User: The target is tRNA1(Val) (adenine(37)-N6)-methyltransferase from Pseudoalteromonas.

Target sequence: MSGFTFKQFHINHDKCAMKVGTDGILLGAWAPLEGANKALDIGTGTGLIALMLKQRAPSLVITAVEIDNDAFLQAKENISASPWQDIGVWQGNIKEFHKDTAFDLIVSNPPFFNDSLKSDNAQRMTARHTDGLSFDSLCAKAASLLSEKGRFCVVLPTTELSRFESAADNANLKITKKQWVFTSKKKAAKRVLMCLAHKNELQALVEEELVIHAESGEYSTAYKQLCRDFYLNF

Starting minibinder: MLSRRERRAAIARLRRIYRRYRRRRDRSPFERRIMRLIRELIRELRNGHDFDVDYLSGINEDDDDDDDFLIPHMQQQLRRR

The predicted pose of the binder on its target:
């Protein structure tokens, strides 16, 4: 069986083009949960982030949205096999998603093109399936669904940051937190984790750094602490 | 659950990733750790051990952006033996 085993649940990804990877794990482990009662996972894929959030806060009411049928079925399978079977999964275009109530936390690991691995046709086709969900559409929809004090959290390659910042500004969202993520201190940050809020929030931008591997080549203390409840041997 | 064809393909892909690191002039301790784990995985595959290699099919052999997930994936596979 393909997939990745965590301490409390397993993710199969044989039906999903987007496999378990560092970006989803980082966002799922990092997203701030303080005060959150309702969460939305946009583009849930395998359900990884939704399951991670549920493990961290079992009382959190989570809705997961996915447009791709194979990914939707994969997410339902993974959730059904987990200890937290009450995560709601909705198949559809997030642009058509509507709720009477707002969400305190919205998370998304949006797909993007990468010159390296993601040049194969299958991964490009998956990214094209979210083609109607530009950063502008994502930010606008997130803003419309976000509660007054809510947080919208994403993980992105640093090369996409400028484009995303423009989309966030157009949706009247501001960045309140950036976590720059380095594989090691000798490399430039390749990823950024961000939280956004409505522009009228009085909250100064906080910037922090996370280094995954210490100079020794071992996992850093910070990364081990972040992921200790998930990776089997942390 | 690996067929002979799947096993050979996994070994070939691991060798290509390994060669990418071998070409580097100043390898970091992180990169050396990846190289050691790859060699151990290849050895286990040659010895007939079965593990999930599906993640490897999605890794870009010419770019190390996803390499920080290689270590936990490889460690999980090696500990199953």
């Amino acid at each position: 069986m393909s997939g990745f085993t965590f301490k409390q649940f397993h993710i199969n990804h044989d039906k999903c083009a987007m496999k378990v990877g560092t970006d989803g794990i980082l966002l799922g482990a990092w997203a701030p949960l303080e005060g959150a009662n309702k969460a939305l996972d946009i583009g849930t894929g395998t359900g990884l982030i939704a399951l991670m959030l549920k493990q961290r806060a079992p009382s959190l009411v989570i809705t997961a949205v996915e447009i791709d049928n194979d990914a939707f079925l994969q997410a339902k399978e993974n959730i059904s096999a987990s200890p937290w079977q009450d995560i709601g999964v909705w198949q559809g275009n997030i642009k058509e998603f509507h709720k009477d109530t707002a969400f305190d936390l919205i998370v998304s690991n949006p797909p993007f093109f990468n010159d390296s691995l993601k040049s194969d046709n299958a991964q490009r086709m998956t990214a094209r399936h979210t083609d109607g969900l530009s950063f502008d559409s994502l930010c606008a929809k997130a803003a419309s669904l976000l509660s007054e004090k809510g947080r919208f959290c994403v993980v992105l390659p640093t090369t996409e940051l400028s484009r995303f910042e423009s989309a966030a500004d157009n949706a009247n969202l501001k960045i309140t937190k950036k976590q720059w993520v380095f594989t090691s201190k000798k490399k430039a940050a390749k990823r950024v984790l961000m939280c956004l809020a409505h522009k009228n929030e009085l909250q100064a931008l906080v910037e922090e750094e996370l280094v995954i591997h210490a100079e020794s080549g071992e996992y850093s203390t910070a990364y081990k602490q972040l992921c200790r409840d998930f990776y089997l041997n942390f | 659950m690996l067929s002979r064809r799947e096993r050979r393909a996994a070994i070939a892909r691991l060798r290509r990733i390994y060669r990418r690191y071998r070409r580097r002039r100043d390898r970091s301790p992180f990169e050396r750790r990846i190289m050691r784990l790859i060699r151990e995985l290849i050895r286990e595959l040659r010895n007939g051990h079965d593990f999930d290699v599906d993640y490897l099919s999605g890794i870009n052999e010419d770019d190390d952006d996803d390499d920080d997930f290689l270590i936990p994936h490889m460690q999980q596979q090696l500990r199953r033996r």

All structures and binding changes here are computed predictions, not experimental observations.

What does Q76L do? The binder's Gln76, in helix 4, rests against target Phe4 and Thr5 and hydrogen bonds to the Thr5 backbone.

Expert: The modelled interaction gets weaker, and the starting design remains the running best. No reliable binding arrangement emerges. Leucine's side chain cannot hydrogen bond, so the missing link to Thr5 may be responsible.

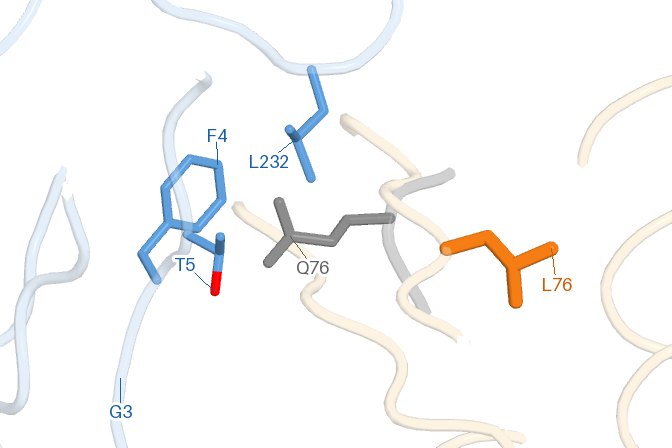
Q76L near target Phe4 and Thr5, with the old side chain gray, the new one orange and target residues blue. Each close-up shows one of several predicted models, with close polar atoms joined by dashes; a bond that most other predictions lack is treated as absent in the text.

User: What about R80K? Further along that helix, Arg80 only grazes target Thr5.

Expert: This strengthens the modelled interaction and becomes the running best. Lys80 hydrogen bonds to the backbone of target Met1, while binder His73 loses contact with target Phe4. Lysine may fit the target's N-terminus better in this setting.

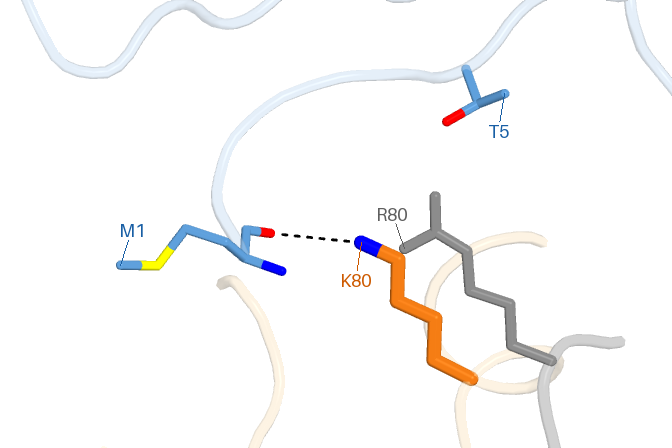
R80K beside target Met1 and Thr5.

User: And Q76I, replacing the glutamine that touches target Phe4 and bonds to Thr5?

Expert: The modelled interaction becomes much weaker, so Gln76 stays. The binder cannot be placed with confidence. Isoleucine also lacks a polar group, and its branch near the backbone may suit the helix or the site poorly.

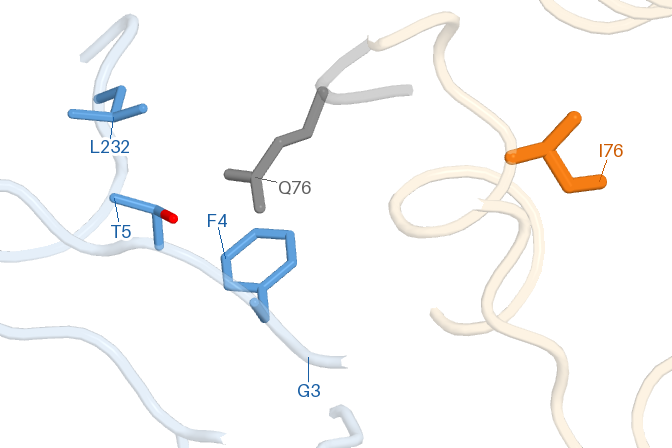
Q76I laid onto the earlier design's pose, near target Phe4 and Thr5.

User: In helix 2, Phe30 lies against target Thr183 and His213. How does F30Y fare?

Expert: It gives a stronger modelled interaction and is carried forward. Tyr30 keeps the same partners, and its hydroxyl may suit their polar surroundings, though no new bond from it appears. Elsewhere, binder Asp68 gains a hydrogen bond to target Thr22 and stops packing against Thr183 and Ile212, while binder Phe69 loses its backbone bond to Thr22. These exchanges leave the cause unclear.

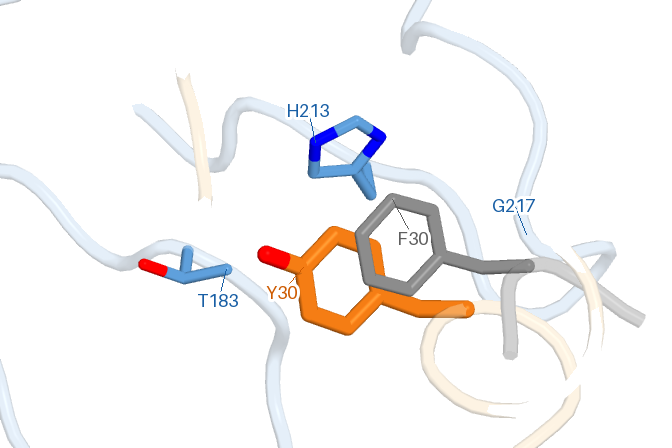
F30Y beside target Thr183 and His213.

User: Pro72, in helix 4, now touches target Phe4 and Tyr231. What happens with P72L?

Expert: The modelled interaction weakens, and the running best keeps proline. Leu72 adds target Tyr219 to those partners, but binder Asp68 loses its salt bridge to target Arg191, and helix 2 loses contacts with target Ser216 and Gly217. With the present neighbours, the larger side chain may nudge the binder out of place.

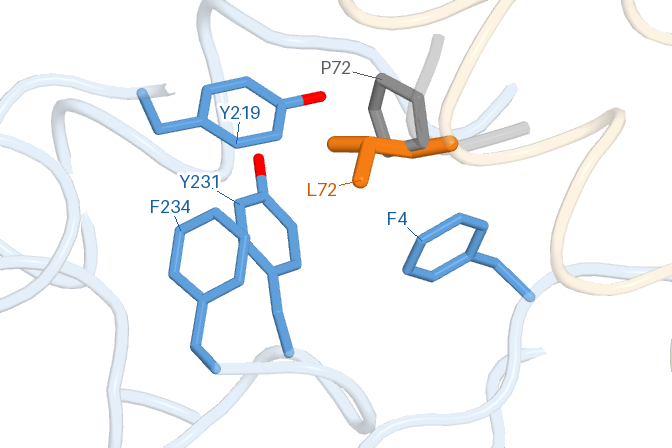
P72L among target Phe4, Tyr219 and Tyr231.

User: What if Q76N shortens the glutamine that meets target Phe4 and Thr5?

Expert: The result is a weaker modelled interaction, so it is not adopted. Asn76 preserves both the packing and the bond to the Thr5 backbone, but binder Asp68 lets go of target Thr22. Perhaps the shorter amide needs the helix to sit slightly differently.

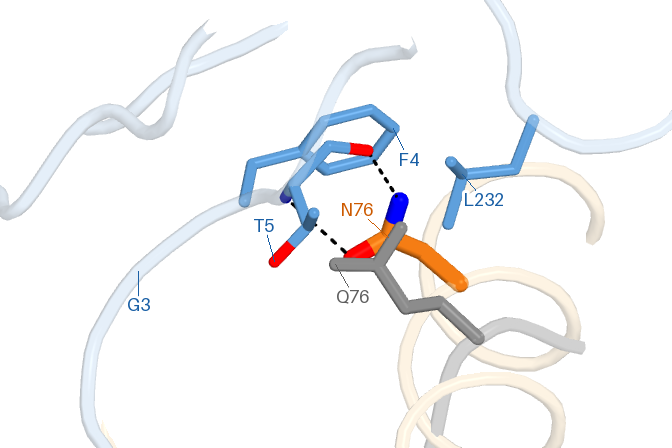
Q76N near target Phe4 and Thr5.

User: In the running best, Lys80 now only brushes target Met1. What does K80W do?

Expert: It weakens the modelled interaction, and lysine stays. Trp80 lies against target Met1, Thr5 and Leu232, so the added contact does not explain the result. A flexible, positive side chain may suit this chain end better than a bulky ring.

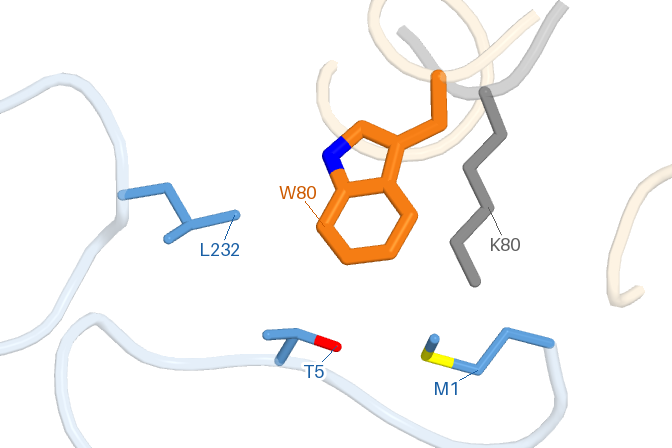
K80W beside target Met1, Thr5 and Leu232.

User: How about Y55G+D68E? Tyr55 lightly touches target Lys19 and Val20, while Asp68 hydrogen bonds to target Thr22 and forms a salt bridge with Arg191.

Expert: The modelled interaction gets far weaker, and neither mutation is kept. No dependable pose is found. Glycine could destabilize helix 3, or glutamate could be too long for aspartate's polar partners; this variant cannot separate the two.

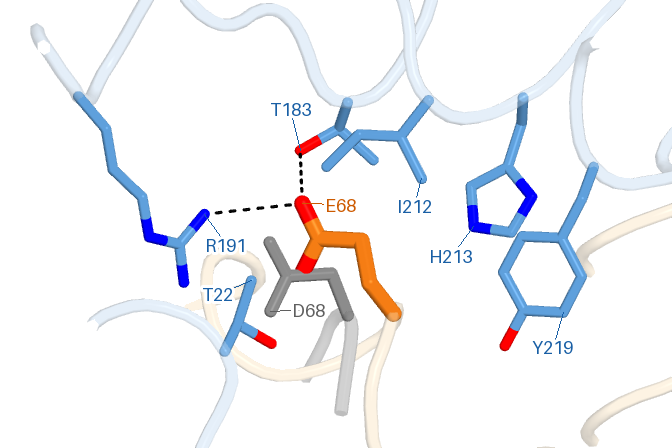
D68E near target Thr22 and Arg191.

User: What about F69D+P72L+Q76N? Phe69 contacts target Phe4, Val20, Gly21, Ile25 and Tyr231. Pro72 touches Phe4 and Tyr231, and Gln76 meets Phe4 and bonds to Thr5.

Expert: Together they make the modelled interaction stronger, giving a new running best. The pose shifts. Asp69 hydrogen bonds to the side chain and backbone of target Thr22, and Leu72 covers target Phe4, Gly21, Ile25 and Tyr231, much of Phe69's former patch. Asn76 retains the bond to Thr5, and binder Arg36 gains a salt bridge to target Glu218.

P72L and Q76N each weakened the modelled interaction alone, so context matters. Removing the ring plausibly makes room for leucine, but F69D is not tested by itself.

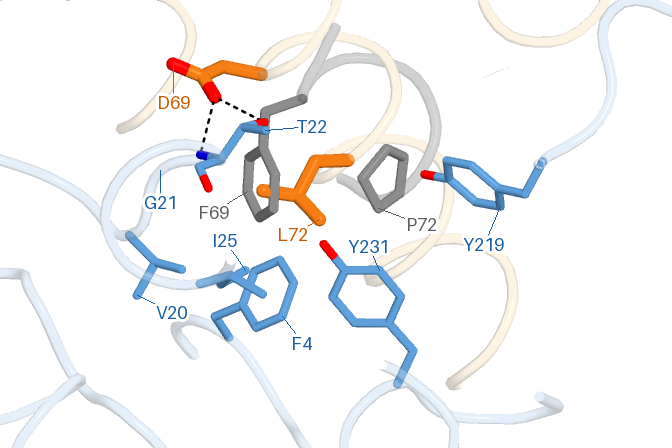
F69D and P72L among target Phe4, Gly21, Thr22, Ile25 and Tyr231.

User: Asn76 now touches target Phe4 and bonds to the Thr5 backbone. What follows from N76V?

Expert: A much weaker modelled interaction, so asparagine remains. The binder takes a different pose, in which Val76 has no lasting target contact. As with leucine and isoleucine, the likely problem is losing the amide that bonds to Thr5.

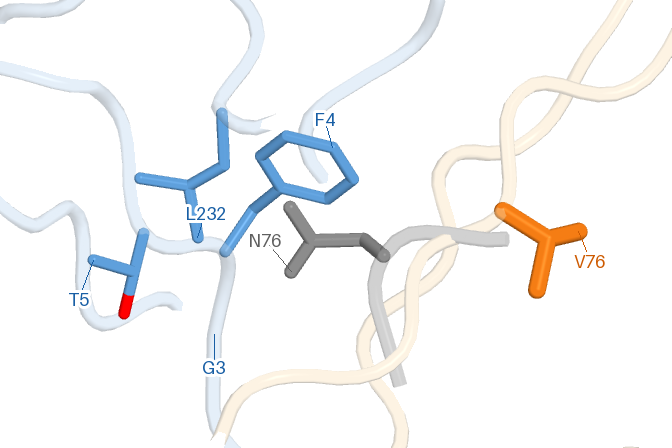
N76V near target Phe4 and Thr5.

User: And D26N+I71V? Asp26, in a loop, has no consistent target contact, and Ile71 just grazes target His213 and Tyr219.

Expert: The modelled interaction is about the same, and the running best stands. Asn26 still has no steady partner, and Val71 skims the same residues, suggesting these modest changes disturb little.

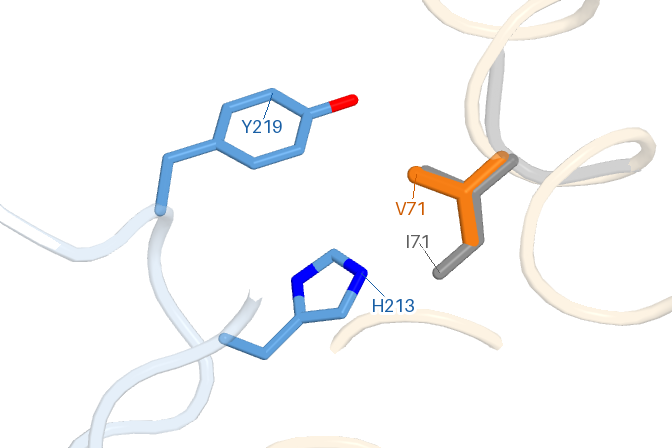
I71V beside target His213 and Tyr219.

User: What does Y30L+N76I do? Tyr30 rests on target Thr183 and His213, and Asn76 touches Phe4 and bonds to Thr5.

Expert: The modelled interaction weakens sharply, and both mutations are dropped. The binder's placement becomes uncertain. Isoleucine at 76 already fared badly alone, so this says little about whether position 30 needs a ring.

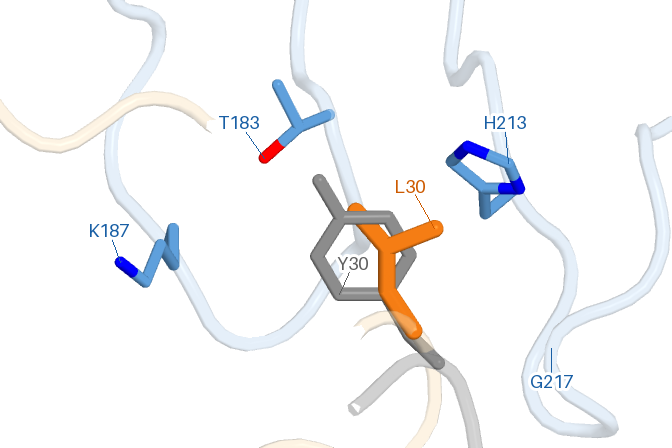
Y30L near target Thr183 and His213.

User: Gln75 makes only slight contact with target Tyr219. How does Q75Y do?

Expert: It leaves the modelled interaction far weaker and is not kept. Tyr75 merely brushes target Asn233, and the pose shifts. Binder Asp54 and Tyr55 gain contacts with target Lys19, but binder Asp64 and Asp66 lose salt bridges to target Lys187 and Arg124. The ring may be too bulky for the earlier arrangement.

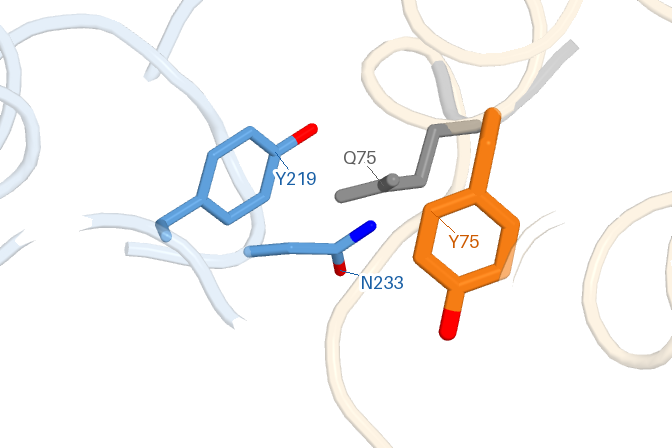
Q75Y near target Tyr219 and Asn233.

User: What about D67G+R79A? Asp67 has no steady partner on the target, and Arg79 lies against target Asn233.

Expert: The modelled interaction gets stronger, and this variant becomes the running best. Gly67 makes no lasting contact, while Ala79 settles against target Leu232. Binder Arg33 gains packing with target Tyr219, and binder Asp52 bonds to target Ser2. Alanine may suit the nonpolar leucine, or glycine may ease the start of helix 4; neither is tested alone.

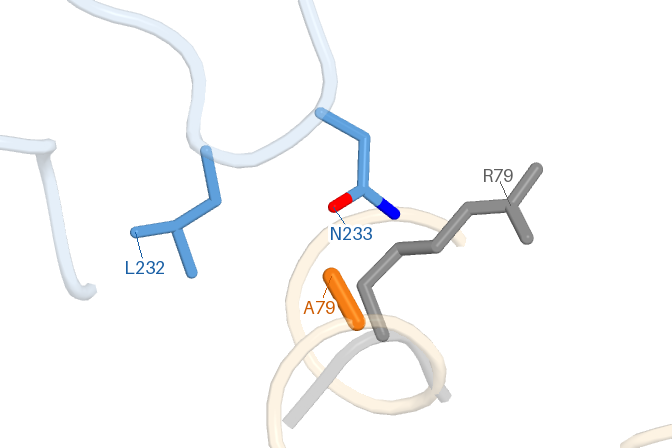
R79A beside target Leu232 and Asn233.

User: And I71V+K80R? Ile71 now sits against target His213, while Lys80 touches Thr5 and bonds to the Met1 and Gly3 backbones.

Expert: The modelled interaction hardly changes, so the running best is retained. Val71 only skims target His213 and Tyr219. Arg80 bonds to target Thr5 and the Ser2 and Gly3 backbones, while binder Asp52 loses its bond to Ser2. Gains and losses may cancel, and lysine's earlier advantage may depend on its surroundings.

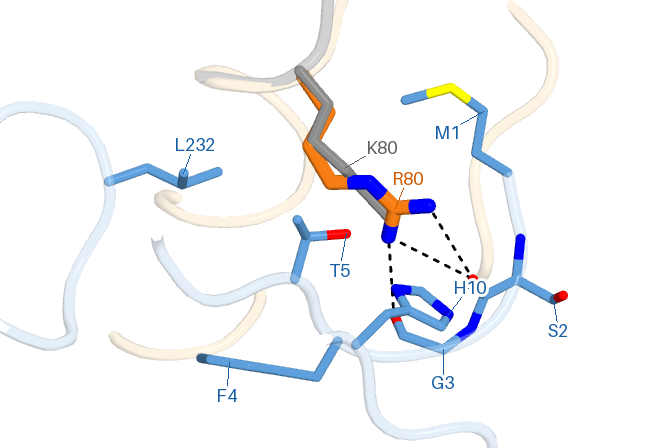
K80R near target Met1, Ser2, Gly3 and Thr5.

User: Gln75 currently has no persistent target contact. What does Q75N do?

Expert: The modelled interaction stays roughly level, and glutamine is kept. Asn75 grazes target Tyr219, while binder Arg33 loses its contact there and binder Asp52 its bond to target Ser2. A small amide seems easier to accommodate here than tyrosine.

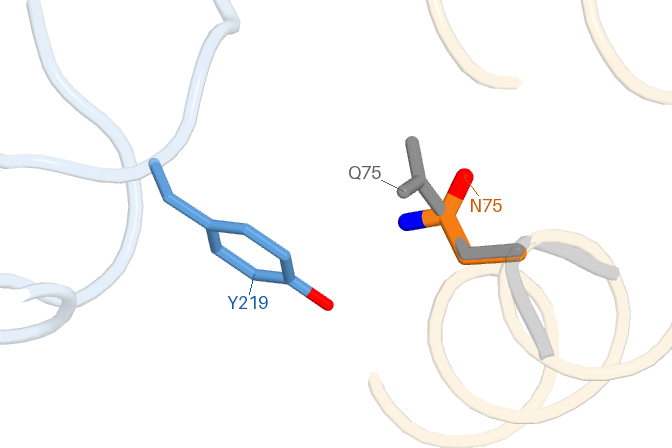
Q75N beside target Tyr219.

User: Which design is best overall, and what does this target want from a binder?

Expert: The best carries F30Y+D67G+F69D+P72L+Q76N+R79A+R80K. Its modelled interaction is far stronger than the starting design's, and its interface is predicted with confidence.

Final sequence: MLSRRERRAAIARLRRIYRRYRRRRDRSPYERRIMRLIRELIRELRNGHDFDVDYLSGINEDDDDDGDDLILHMQNQLAKR

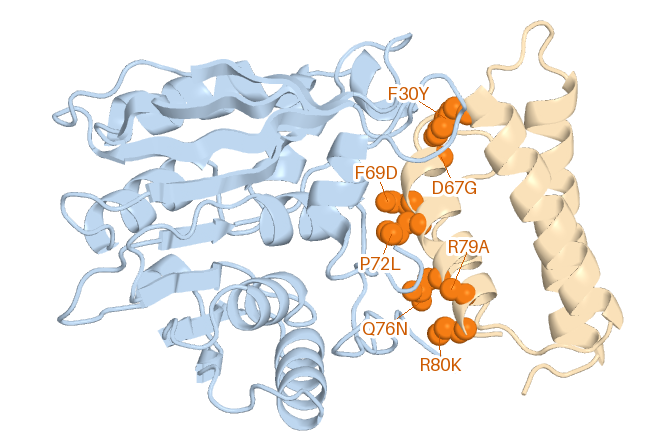
The whole final complex, with the target pale blue, the binder pale orange and side chains that differ from the start as orange spheres.

The predictions favor an interface carried mainly by binder helix 4. Its short acids, Asp68 and Asp69, engage target Arg191, Thr183, His213 and Thr22. Nonpolar Leu72 covers target Phe4, Gly21, Ile25 and Tyr231, but is favored only in combination with Asp69 and Asn76. Position 76 needs an amide that bonds to the target's Thr5 backbone. Small Ala79 fits against target Leu232, though its own contribution is untested, and lysine or arginine at 80 reaches the target's N-terminal backbone.

In helix 2, the predictions prefer tyrosine to phenylalanine at 30, against target Thr183 and His213, while Arg33 and Arg36 pair with target Glu218. They argue against leucine, isoleucine or valine at 76, tyrosine at 75, tryptophan at 80, and Y55G+D68E. Extra contact at one position does not ensure stronger predicted binding, especially when polar links elsewhere are lost.